Scientist: The target is a DUF5655 domain-containing protein from Spirochaetia: MDIQTFFASFPESYKIYLVVNEVIDALGPSVVQITTSQIRYTASHHFAYLWIPGRYQKGRVAPLVLSIPLPYVDATVEWKEVVEVSPKVFMHHKELWTSSDLDHRLVHILRSSYAQ

The starting antibody Fv, numbered sequentially along each chain, is: VH: DVQLQESGPSLVKPSQTLSLTCSVTGDSSNLPRWSWIRKFPGNRLEYMGYVIGDHLPFYNPSLKSRISITRDTSKNQYYLDLNSVTTEDTATYYCANGPLDYWGQGTLVTVSA VL: DIVLTQSPATLSVTPGNSVSLSCRASQSVSIALHWYQQKSHESPRLLIKYASELESGIPSRFRGRGRGTRFRLSINSVETEDFGMYFCQQRFSLHYTFGGGTKLEIK

Here is the predicted structure of the unmutated complex.
């Protein structure tokens, strides 16, 4: 599956994705895997995920969610949810309603995950 | 195909703000990251910083709070403001895209009294 | 800041011979090291990205290699069009830096 197909019915999600993807590109090299449900970014480990809530839910939902695994619980960003998905792996979910929701604090967290 | 062109003053006095514009033509809708680079006399390059989207600048720490890089998407223009310039800011200034595969031709800015 | 040290500062070569340029980083940059060429009165041109990936349109006589702190740019059988400045750049940190450059000139 390619990026155009993933966002075909979700143009507002695509606009936010462009900014997120440029930030991730600025971090360094990574491998991108795209399924029907998500985009996964991998370097030394899987460090970021993008998915579209509107694909599965109706009503007013965020156009895009950025999910970041960390070995700790971050308290610096206002997360939608933080879930321990396995021992010492905490998945941090951030709703992105606009590209402005990706701020410098969130970029720092992305870089922390990338560097693990 | 993308083309970049720097514009602004060629001479600025010490203590003033250097303000430059990068005008982008061609298909740039999928290129949300734009950079400013300068080359000093003696051929040393310095990456000044870049902006992602309208709101995520990343600046060279040596420029501290003197630098501002902004974007006007309605005009397809990117701006550099460098405050409190000295003669050490004399350089050729380039704008470029994020991957640095498209560069402007450069504009020489001289800072002198 | 991550400091990139390029050597030699100047390299004189007869066209047809091969050369190798060095870039040393003050700390590991993994493979996030890129090479640029700048000829007189021109803007810099990207040659190699991520240590070894040749940019589209760049002749195959250019080759990059390295990882961590030590990187090299090789030019097999230098042509007259290759003379100019060569810079390395790191993108490992969000505060990108350039090396001081190597001038490639005709012997």
């Amino acid at each position: 599956m390619d990026i155009q197909t993933f966002f075909a019915s979700f143009p507002e999600s695509y606009k936010i994705y462009l900014v997120v993807n440029e930030v991730i590109d600025a971090l360094g090299p990574s491998v991108v895997q795209i399924t029907t449900s998500q985009i996964r970014y991998t370097a030394s480990h899987h460090f970021a995920y993008l998915w579209i809530p509107g694909r599965y839910q109706k009503g007013r939902v965020a156009p895009l969610v950025l999910s970041i695994p960390l070995p700790y619980v971050d308290a610096t960003v206002e997360w939608k949810e933080v879930v321990e998905v396995s021992p010492k792996v905490f998945m941090h979910h951030k709703e992105l309603w606009t590209s402005s929701d990706l701020d410098h604090r969130l970029v720092h967290i992305l870089r922390s995950s990338y560097a693990q | 195909d993308v083309q970049l062109q720097e514009s602004g003053p060629s001479l600025v006095k010490p203590s003033q703000t250097l303000s430059l514009t990068c005008s982008v033509t061609g298909d740039s809708s999928n290129l949300p990251r734009w950079s400013w680079i300068r080359k000093f006399p003696g051929n040393r390059l310095e990456y000044m910083g870049y902006v992602i989207g309208d709101h995520l600048p990343f600046y060279n720490p040596s420029l501290k709070s003197r630098i501002s890089i902004t974007r006007d998407t309605s005009k397809n223009q990117y701006y550099l403001d460098l405050n409190s310039v000295t003669t050490e800011d004399t350089a050729t200034y380039y704008c470029a895209n994020g991957p640095l595969d498209y560069w402007g031709q450069g504009t020489l800015v001289t800072v002198s009294a | 800041d991550i400091v990139l040290t390029q050597s030699p500062a100047t390299l004189s070569v007869t066209p047809g011979n091969s050369v190798s340029l060095s870039c040393r980083a003050s700390q590991s940059v993994s493979i996030a090291l890129h090479w640029y060429q700048q000829k007189s009165h021109e803007s810099p041109r990207l040659l190699i990205k991520y240590a070894s990936e040749l940019e589209s349109g760049i002749p195959s006589r250019f080759r990059g290699r390295g990882r961590g702190t030590r990187f090299r740019l090789s030019i097999n059988s230098v042509e007259t069009e290759d003379f100019g400045m060569y810079f390395c750049q790191q993108r490992f940190s969000l505060h990108y830096t350039f090396g001081g450059g190597t001038k490639l000139e005709i012997k």

Colleague: All structures and outcomes here are computed predictions, untested by experiment.

Scientist: The first design pairs heavy-chain P32L with light-chain R91G. Pro32, in CDR-H1, rests on target Leu18 and Glu22; Arg91, in CDR-L3, grazes target Ala26. Would you keep it or drop it?

Colleague: Keep it as the parent sequence; predicted binding improves. Leu32 adds target Val19, Gly91 skims target Ala26 through Gly28, and light-chain Phe92 gains target Tyr114. Leucine may cover the helix better while glycine lets CDR-L3 settle, but their effects cannot be separated.

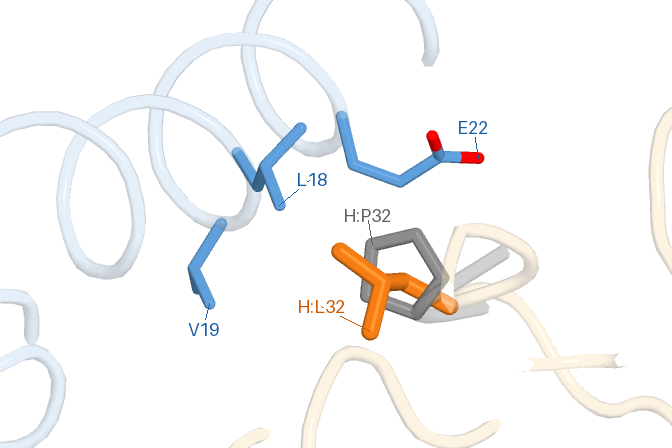
Heavy-chain P32L, old side chain gray and new orange, with target Leu18, Val19 and Glu22 in blue. In every panel, a dashed line is a polar contact in that particular model; the discussion ignores those that don't recur across predictions.

Scientist: Does heavy-chain R33K with light-chain G91Q leave affinity intact? Arg33 forms salt bridges with target Glu22 and Asp25; Gly91 makes only those glancing contacts.

Colleague: No, predicted affinity drops sharply, and no reliable pose emerges. Lysine keeps the charge but may not span both acids as arginine does, and glutamine may crowd the loop.

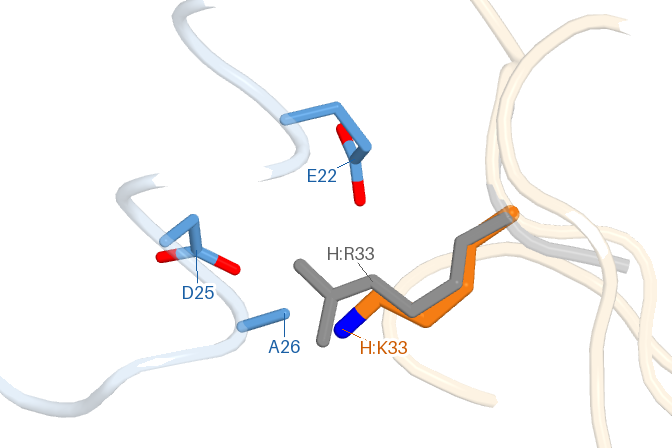
Heavy-chain R33K with target Glu22, Asp25 and Ala26.

Scientist: In light-chain A32G/S93G, the old alanine contacts target Pro29 and the serine brushes target Ala26. Stronger or weaker?

Colleague: Stronger, as modelled, and this becomes the parent sequence. Gly32 only grazes Pro29, but the Gly93 backbone hydrogen-bonds to target Arg111 and the backbone of target Leu27. Glycine's flexibility probably permits that close approach.

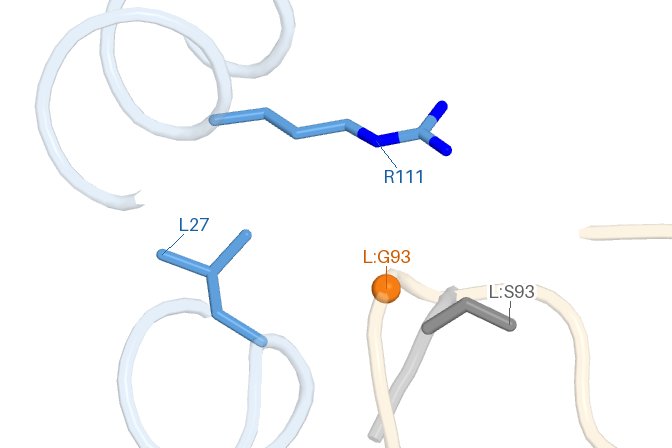
Light-chain S93G with target Leu27 and Arg111.

Scientist: Is heavy-chain H55W with light-chain G93F predicted to improve on the parent sequence? His55, in CDR-H2, lies against target Ser99 and Ser100 and hydrogen-bonds to the Ser99 and Leu102 backbones. Gly93 makes the bonds just described.

Colleague: No, it is a large step backward, with no dependable pose. Both sites involve close backbone contacts, which large rings may obstruct.

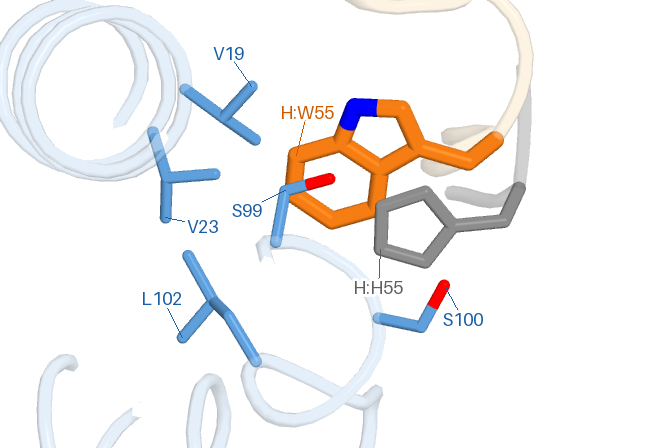
Heavy-chain H55W, overlaid on the earlier pose, with target Ser99, Ser100 and Leu102.

Scientist: Would light-chain Y50V/G91P/L94I mature affinity? Tyr50, in CDR-L2, hydrogen-bonds to target Asp25 and contacts Pro29. Gly91 skims target Ala26 through Gly28, and Leu94 rests on Ala26 and Leu27.

Colleague: No, it severely erodes predicted affinity. Val50 loses steady contact, Pro91 grazes only Ala26, and Ile94 meets target Ala26 and Arg111. Light-chain Phe92 loses target Tyr114, and light-chain Tyr96 loses its bond to the Ala26 backbone. Valine lacks tyrosine's hydroxyl, and proline may distort CDR-L3.

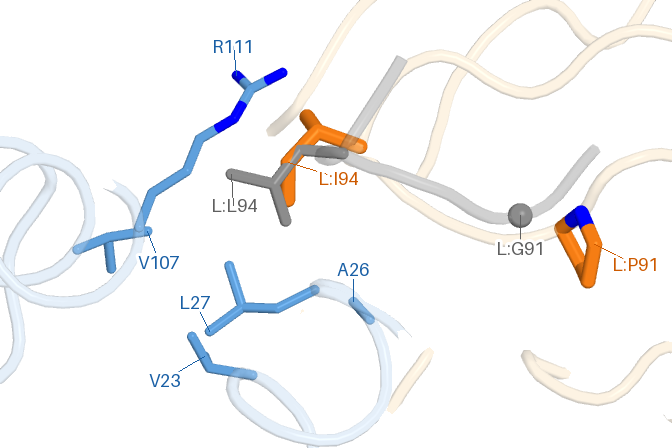
Light-chain G91P/L94I with target Ala26, Leu27 and Arg111.

Scientist: Next is heavy-chain I52T with light-chain F92S. Ile52 sits on target Glu22 and Val23, and Phe92 on target Pro29 and Tyr114. Keep or drop?

Colleague: Drop it; predicted binding suffers badly. The pose is uncertain, but two smaller, polar side chains plausibly give up hydrophobic packing.

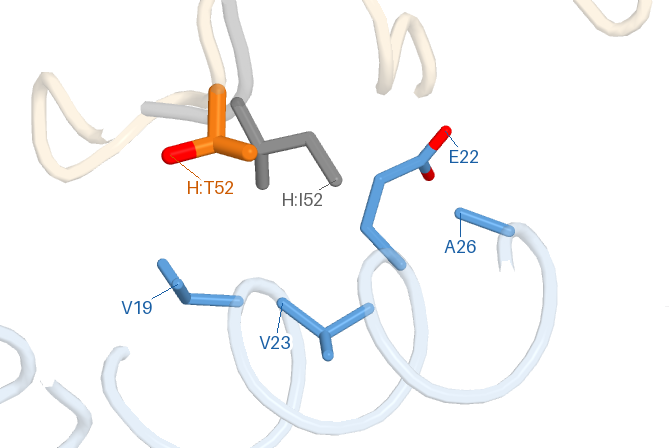
Heavy-chain I52T, overlaid on the earlier pose, with target Glu22 and Val23.

Scientist: Does heavy-chain Y50V/P57R preserve affinity? This Tyr50 brushes target Ala26, while Pro57 meets target His104 through packing and a backbone hydrogen bond.

Colleague: No, computed affinity drops. Val50 has no steady contact, and Arg57 keeps the bond without the packing. Heavy-chain Ile52 also loses target Glu22, and light-chain Phe92 loses target Pro29. Proline's ring may suit His104, and tyrosine may support neighbouring loops.

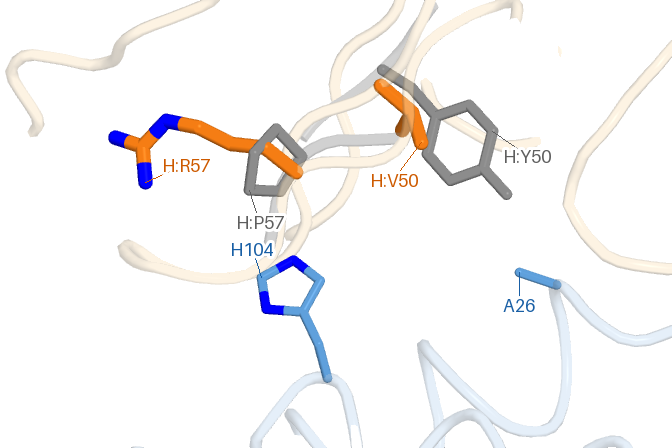
Heavy-chain Y50V/P57R with target Ala26 and His104.

Scientist: Light-chain G91L/G93T replaces the glycine skimming target Ala26 through Gly28 and the one bonded to target Leu27 and Arg111. Stronger or weaker?

Colleague: Much weaker, by prediction. Leu91 only brushes Ala26 and Leu27, and Thr93 grazes Arg111 with both hydrogen bonds gone. Light-chain Tyr50 loses its bond to target Asp25, and light-chain Phe92 loses target Pro29. The added side chains probably hold the loop away.

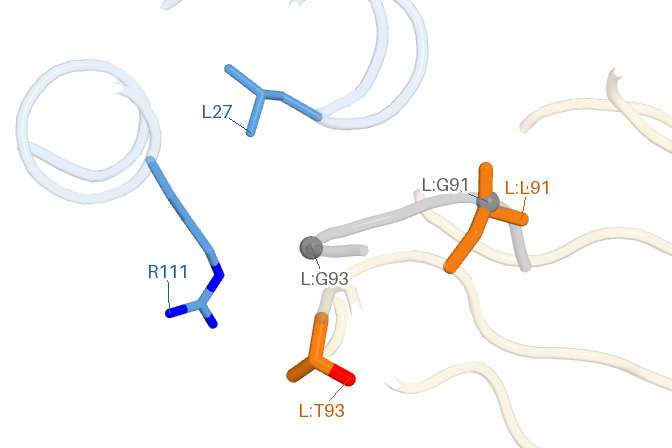
Light-chain G91L/G93T with target Leu27 and Arg111.

Scientist: Is heavy-chain Y50W with light-chain L94I/Y96K a predicted improvement? All three old residues meet target Ala26: Tyr50 lightly, Leu94 by packing that extends to Leu27, and Tyr96 by bonding to its backbone.

Colleague: No, it is a major setback, without a trustworthy pose to explain it. Extra bulk or a buried charge may fit poorly around that small alanine.

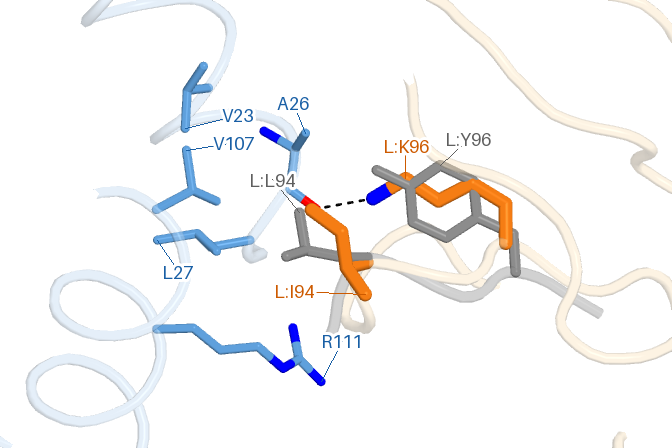
Light-chain L94I/Y96K with target Val23, Ala26 and Leu27.

Scientist: Would heavy-chain L32P/P57K count as affinity-maturing? Leu32 covers target Leu18, Val19 and Glu22, and Pro57 holds target His104.

Colleague: No, it erodes predicted affinity, although light-chain Tyr96 gains packing on target Ala26. Pro32 reaches only Glu22, and Lys57 retains only the backbone bond. Lost nonpolar contact at either site could be responsible.

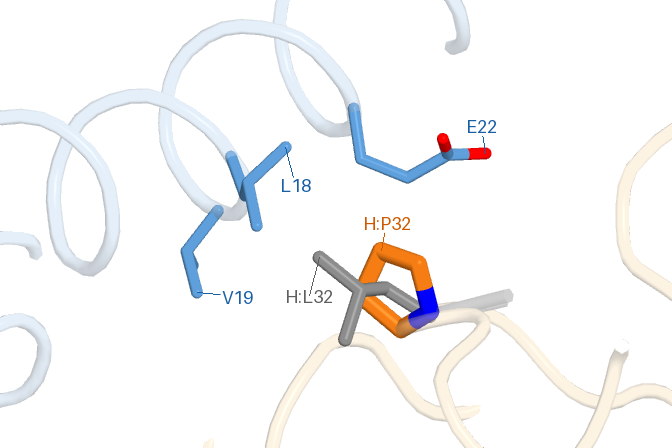
Heavy-chain L32P with target Leu18, Val19 and Glu22.

Scientist: Consider heavy-chain H55S with light-chain F92Y/L94F. His55 bonds to target Ser99 and Leu102, Phe92 contacts target Pro29 and Tyr114, and Leu94 covers target Ala26 and Leu27. Keep or drop?

Colleague: Drop it; modelled binding suffers, and the antibody docks differently. Ser55 meets target Tyr49, Tyr92 bonds to the target Arg60 backbone, and Phe94 contacts target Trp51, Lys80, Glu81 and His93. Losing histidine's bonds or enlarging Leu94 may disfavor the original site.

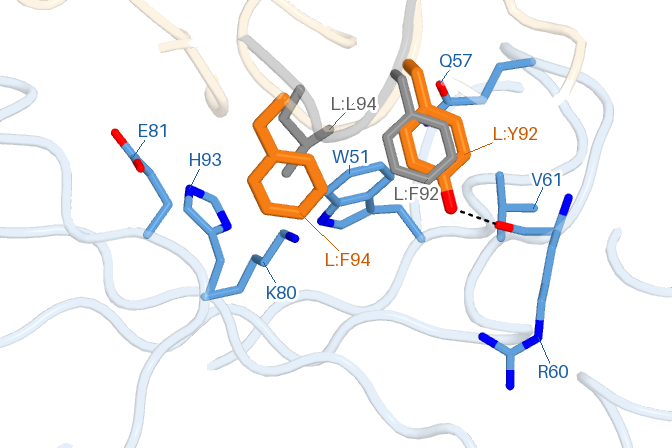
Light-chain F92Y/L94F, with the old binder overlaid on this design's pose, near target Trp51, Arg60 and Lys80.

Scientist: Does heavy-chain G53A with light-chain F92Y/H95E leave affinity intact? Gly53 and His95 have no steady target contact; Phe92 lies against target Pro29 and Tyr114.

Colleague: Predicted affinity actually increases, making this the parent sequence. Ala53 reaches target Val19, Tyr92 keeps only Tyr114, Glu95 grazes target Arg111, and light-chain Tyr96 gains packing on target Ala26. The methyl may fill a gap and glutamate may attract the arginine, though no change is tested alone.

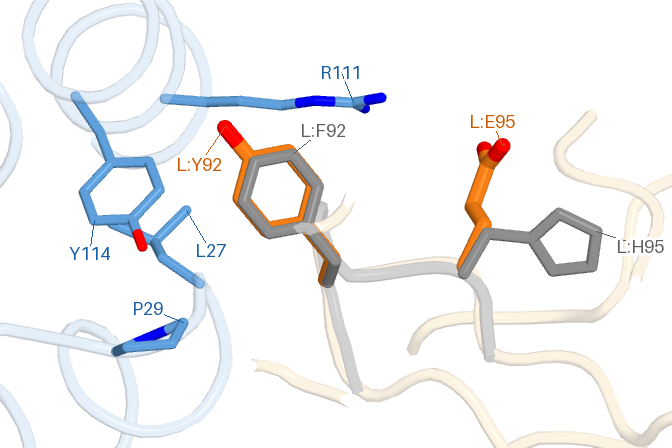
Light-chain F92Y/H95E with target Pro29, Arg111 and Tyr114.

Scientist: Take heavy-chain L56F with light-chain S30T/Y96S. Leu56 nestles among target Leu102, Asp103, His104 and Val107. Ser30 brushes target Pro29, and Tyr96 packs and bonds at target Ala26. Stronger or weaker?

Colleague: Far weaker in the prediction, with no convincing pose. Phenylalanine may overfill leucine's niche, and serine is probably too short to replace tyrosine.

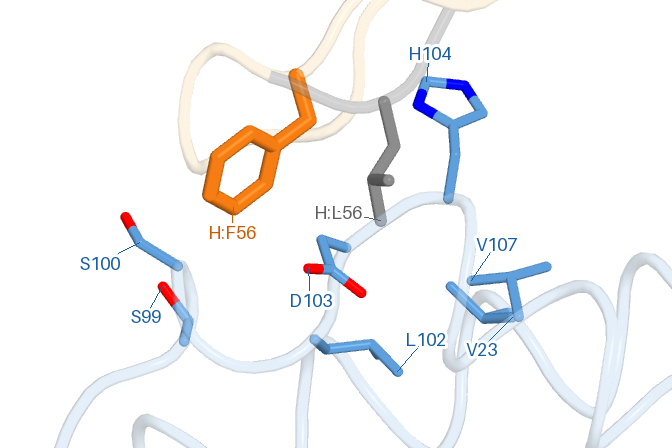
Heavy-chain L56F, overlaid on the earlier pose, with target Leu102, Asp103, His104 and Val107.

Scientist: Is heavy-chain I52Y with light-chain G91S/L94T expected to beat the parent sequence? Ile52 covers target Glu22 and Val23; Gly91 skims target Ala26 through Gly28, and Leu94 contacts Ala26 and Leu27.

Colleague: No, it is predicted to fall far behind. The pose is unresolved, but tyrosine may be too large against the helix, and threonine offers less hydrophobic surface.

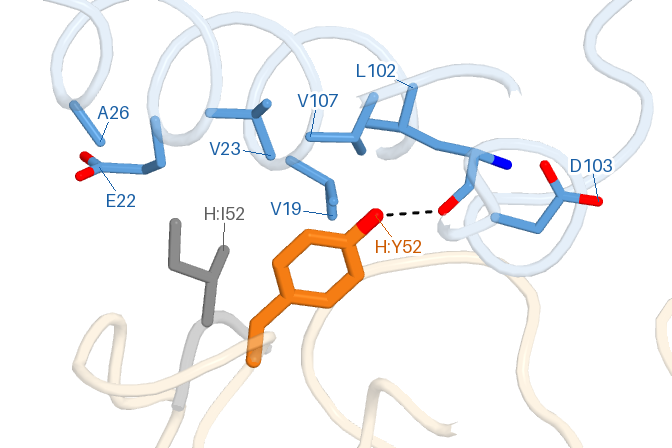
Heavy-chain I52Y with target Val19, Glu22 and Val23.

Scientist: Would heavy-chain H55Q with light-chain L94W mature affinity? His55 bonds to target Ser99 and Leu102 and lies against Ser99 and Ser100; Leu94 covers target Ala26 and Leu27.

Colleague: No, predicted affinity erodes greatly. Gln55 keeps only the Ser99 bond. Trp94 adds target Val107 and Arg111, but light-chain Tyr96 loses its Ala26 packing. Tryptophan's wider reach apparently cannot offset the losses.

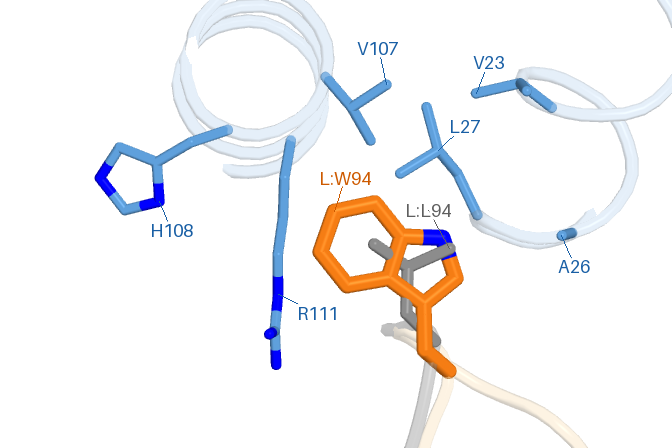
Light-chain L94W with target Ala26, Leu27, Val107 and Arg111.

Scientist: Which design is best overall?

Colleague: The one carrying heavy-chain P32L/G53A and light-chain A32G/R91G/F92Y/S93G/H95E. It has a confidently modelled interface and is predicted to bind far better than the start: VH: DVQLQESGPSLVKPSQTLSLTCSVTGDSSNLLRWSWIRKFPGNRLEYMGYVIADHLPFYNPSLKSRISITRDTSKNQYYLDLNSVTTEDTATYYCANGPLDYWGQGTLVTVSA VL: DIVLTQSPATLSVTPGNSVSLSCRASQSVSIGLHWYQQKSHESPRLLIKYASELESGIPSRFRGRGRGTRFRLSINSVETEDFGMYFCQQGYGLEYTFGGGTKLEIK

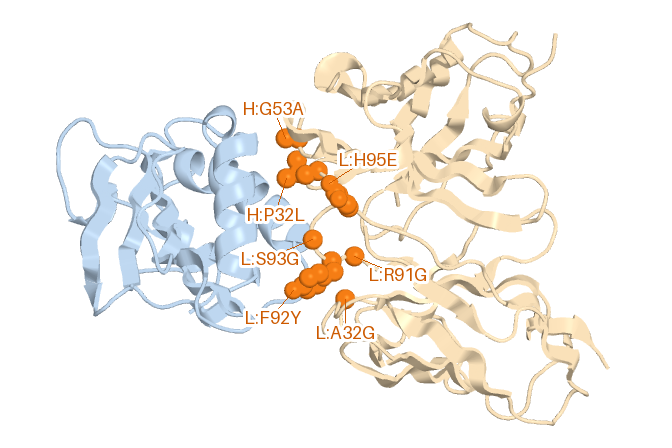
The final complex, target pale blue and binder pale orange, with side chains that differ from the start as orange spheres.

Scientist: What does this target want from a binder?

Colleague: Along the target helix from Leu18 to Leu27, the predictions favor nonpolar heavy-chain Leu32, Ile52 and Ala53, with heavy-chain Arg33 pairing with both acids. From target Ser99 to Val107, they favor heavy-chain His55 for hydrogen bonds and Leu56, Pro57 and Phe58 for packing.

In the light chain, they favor Ile31 and Tyr50 at target Pro29, glycines at 91 and 93 for a close approach, an aromatic at 92 against target Tyr114, and Leu94 and Tyr96 around target Ala26. They argue against adding bulk at snug sites or replacing packing residues with small polar ones. Since every design combines changes, each single-position preference remains an inference.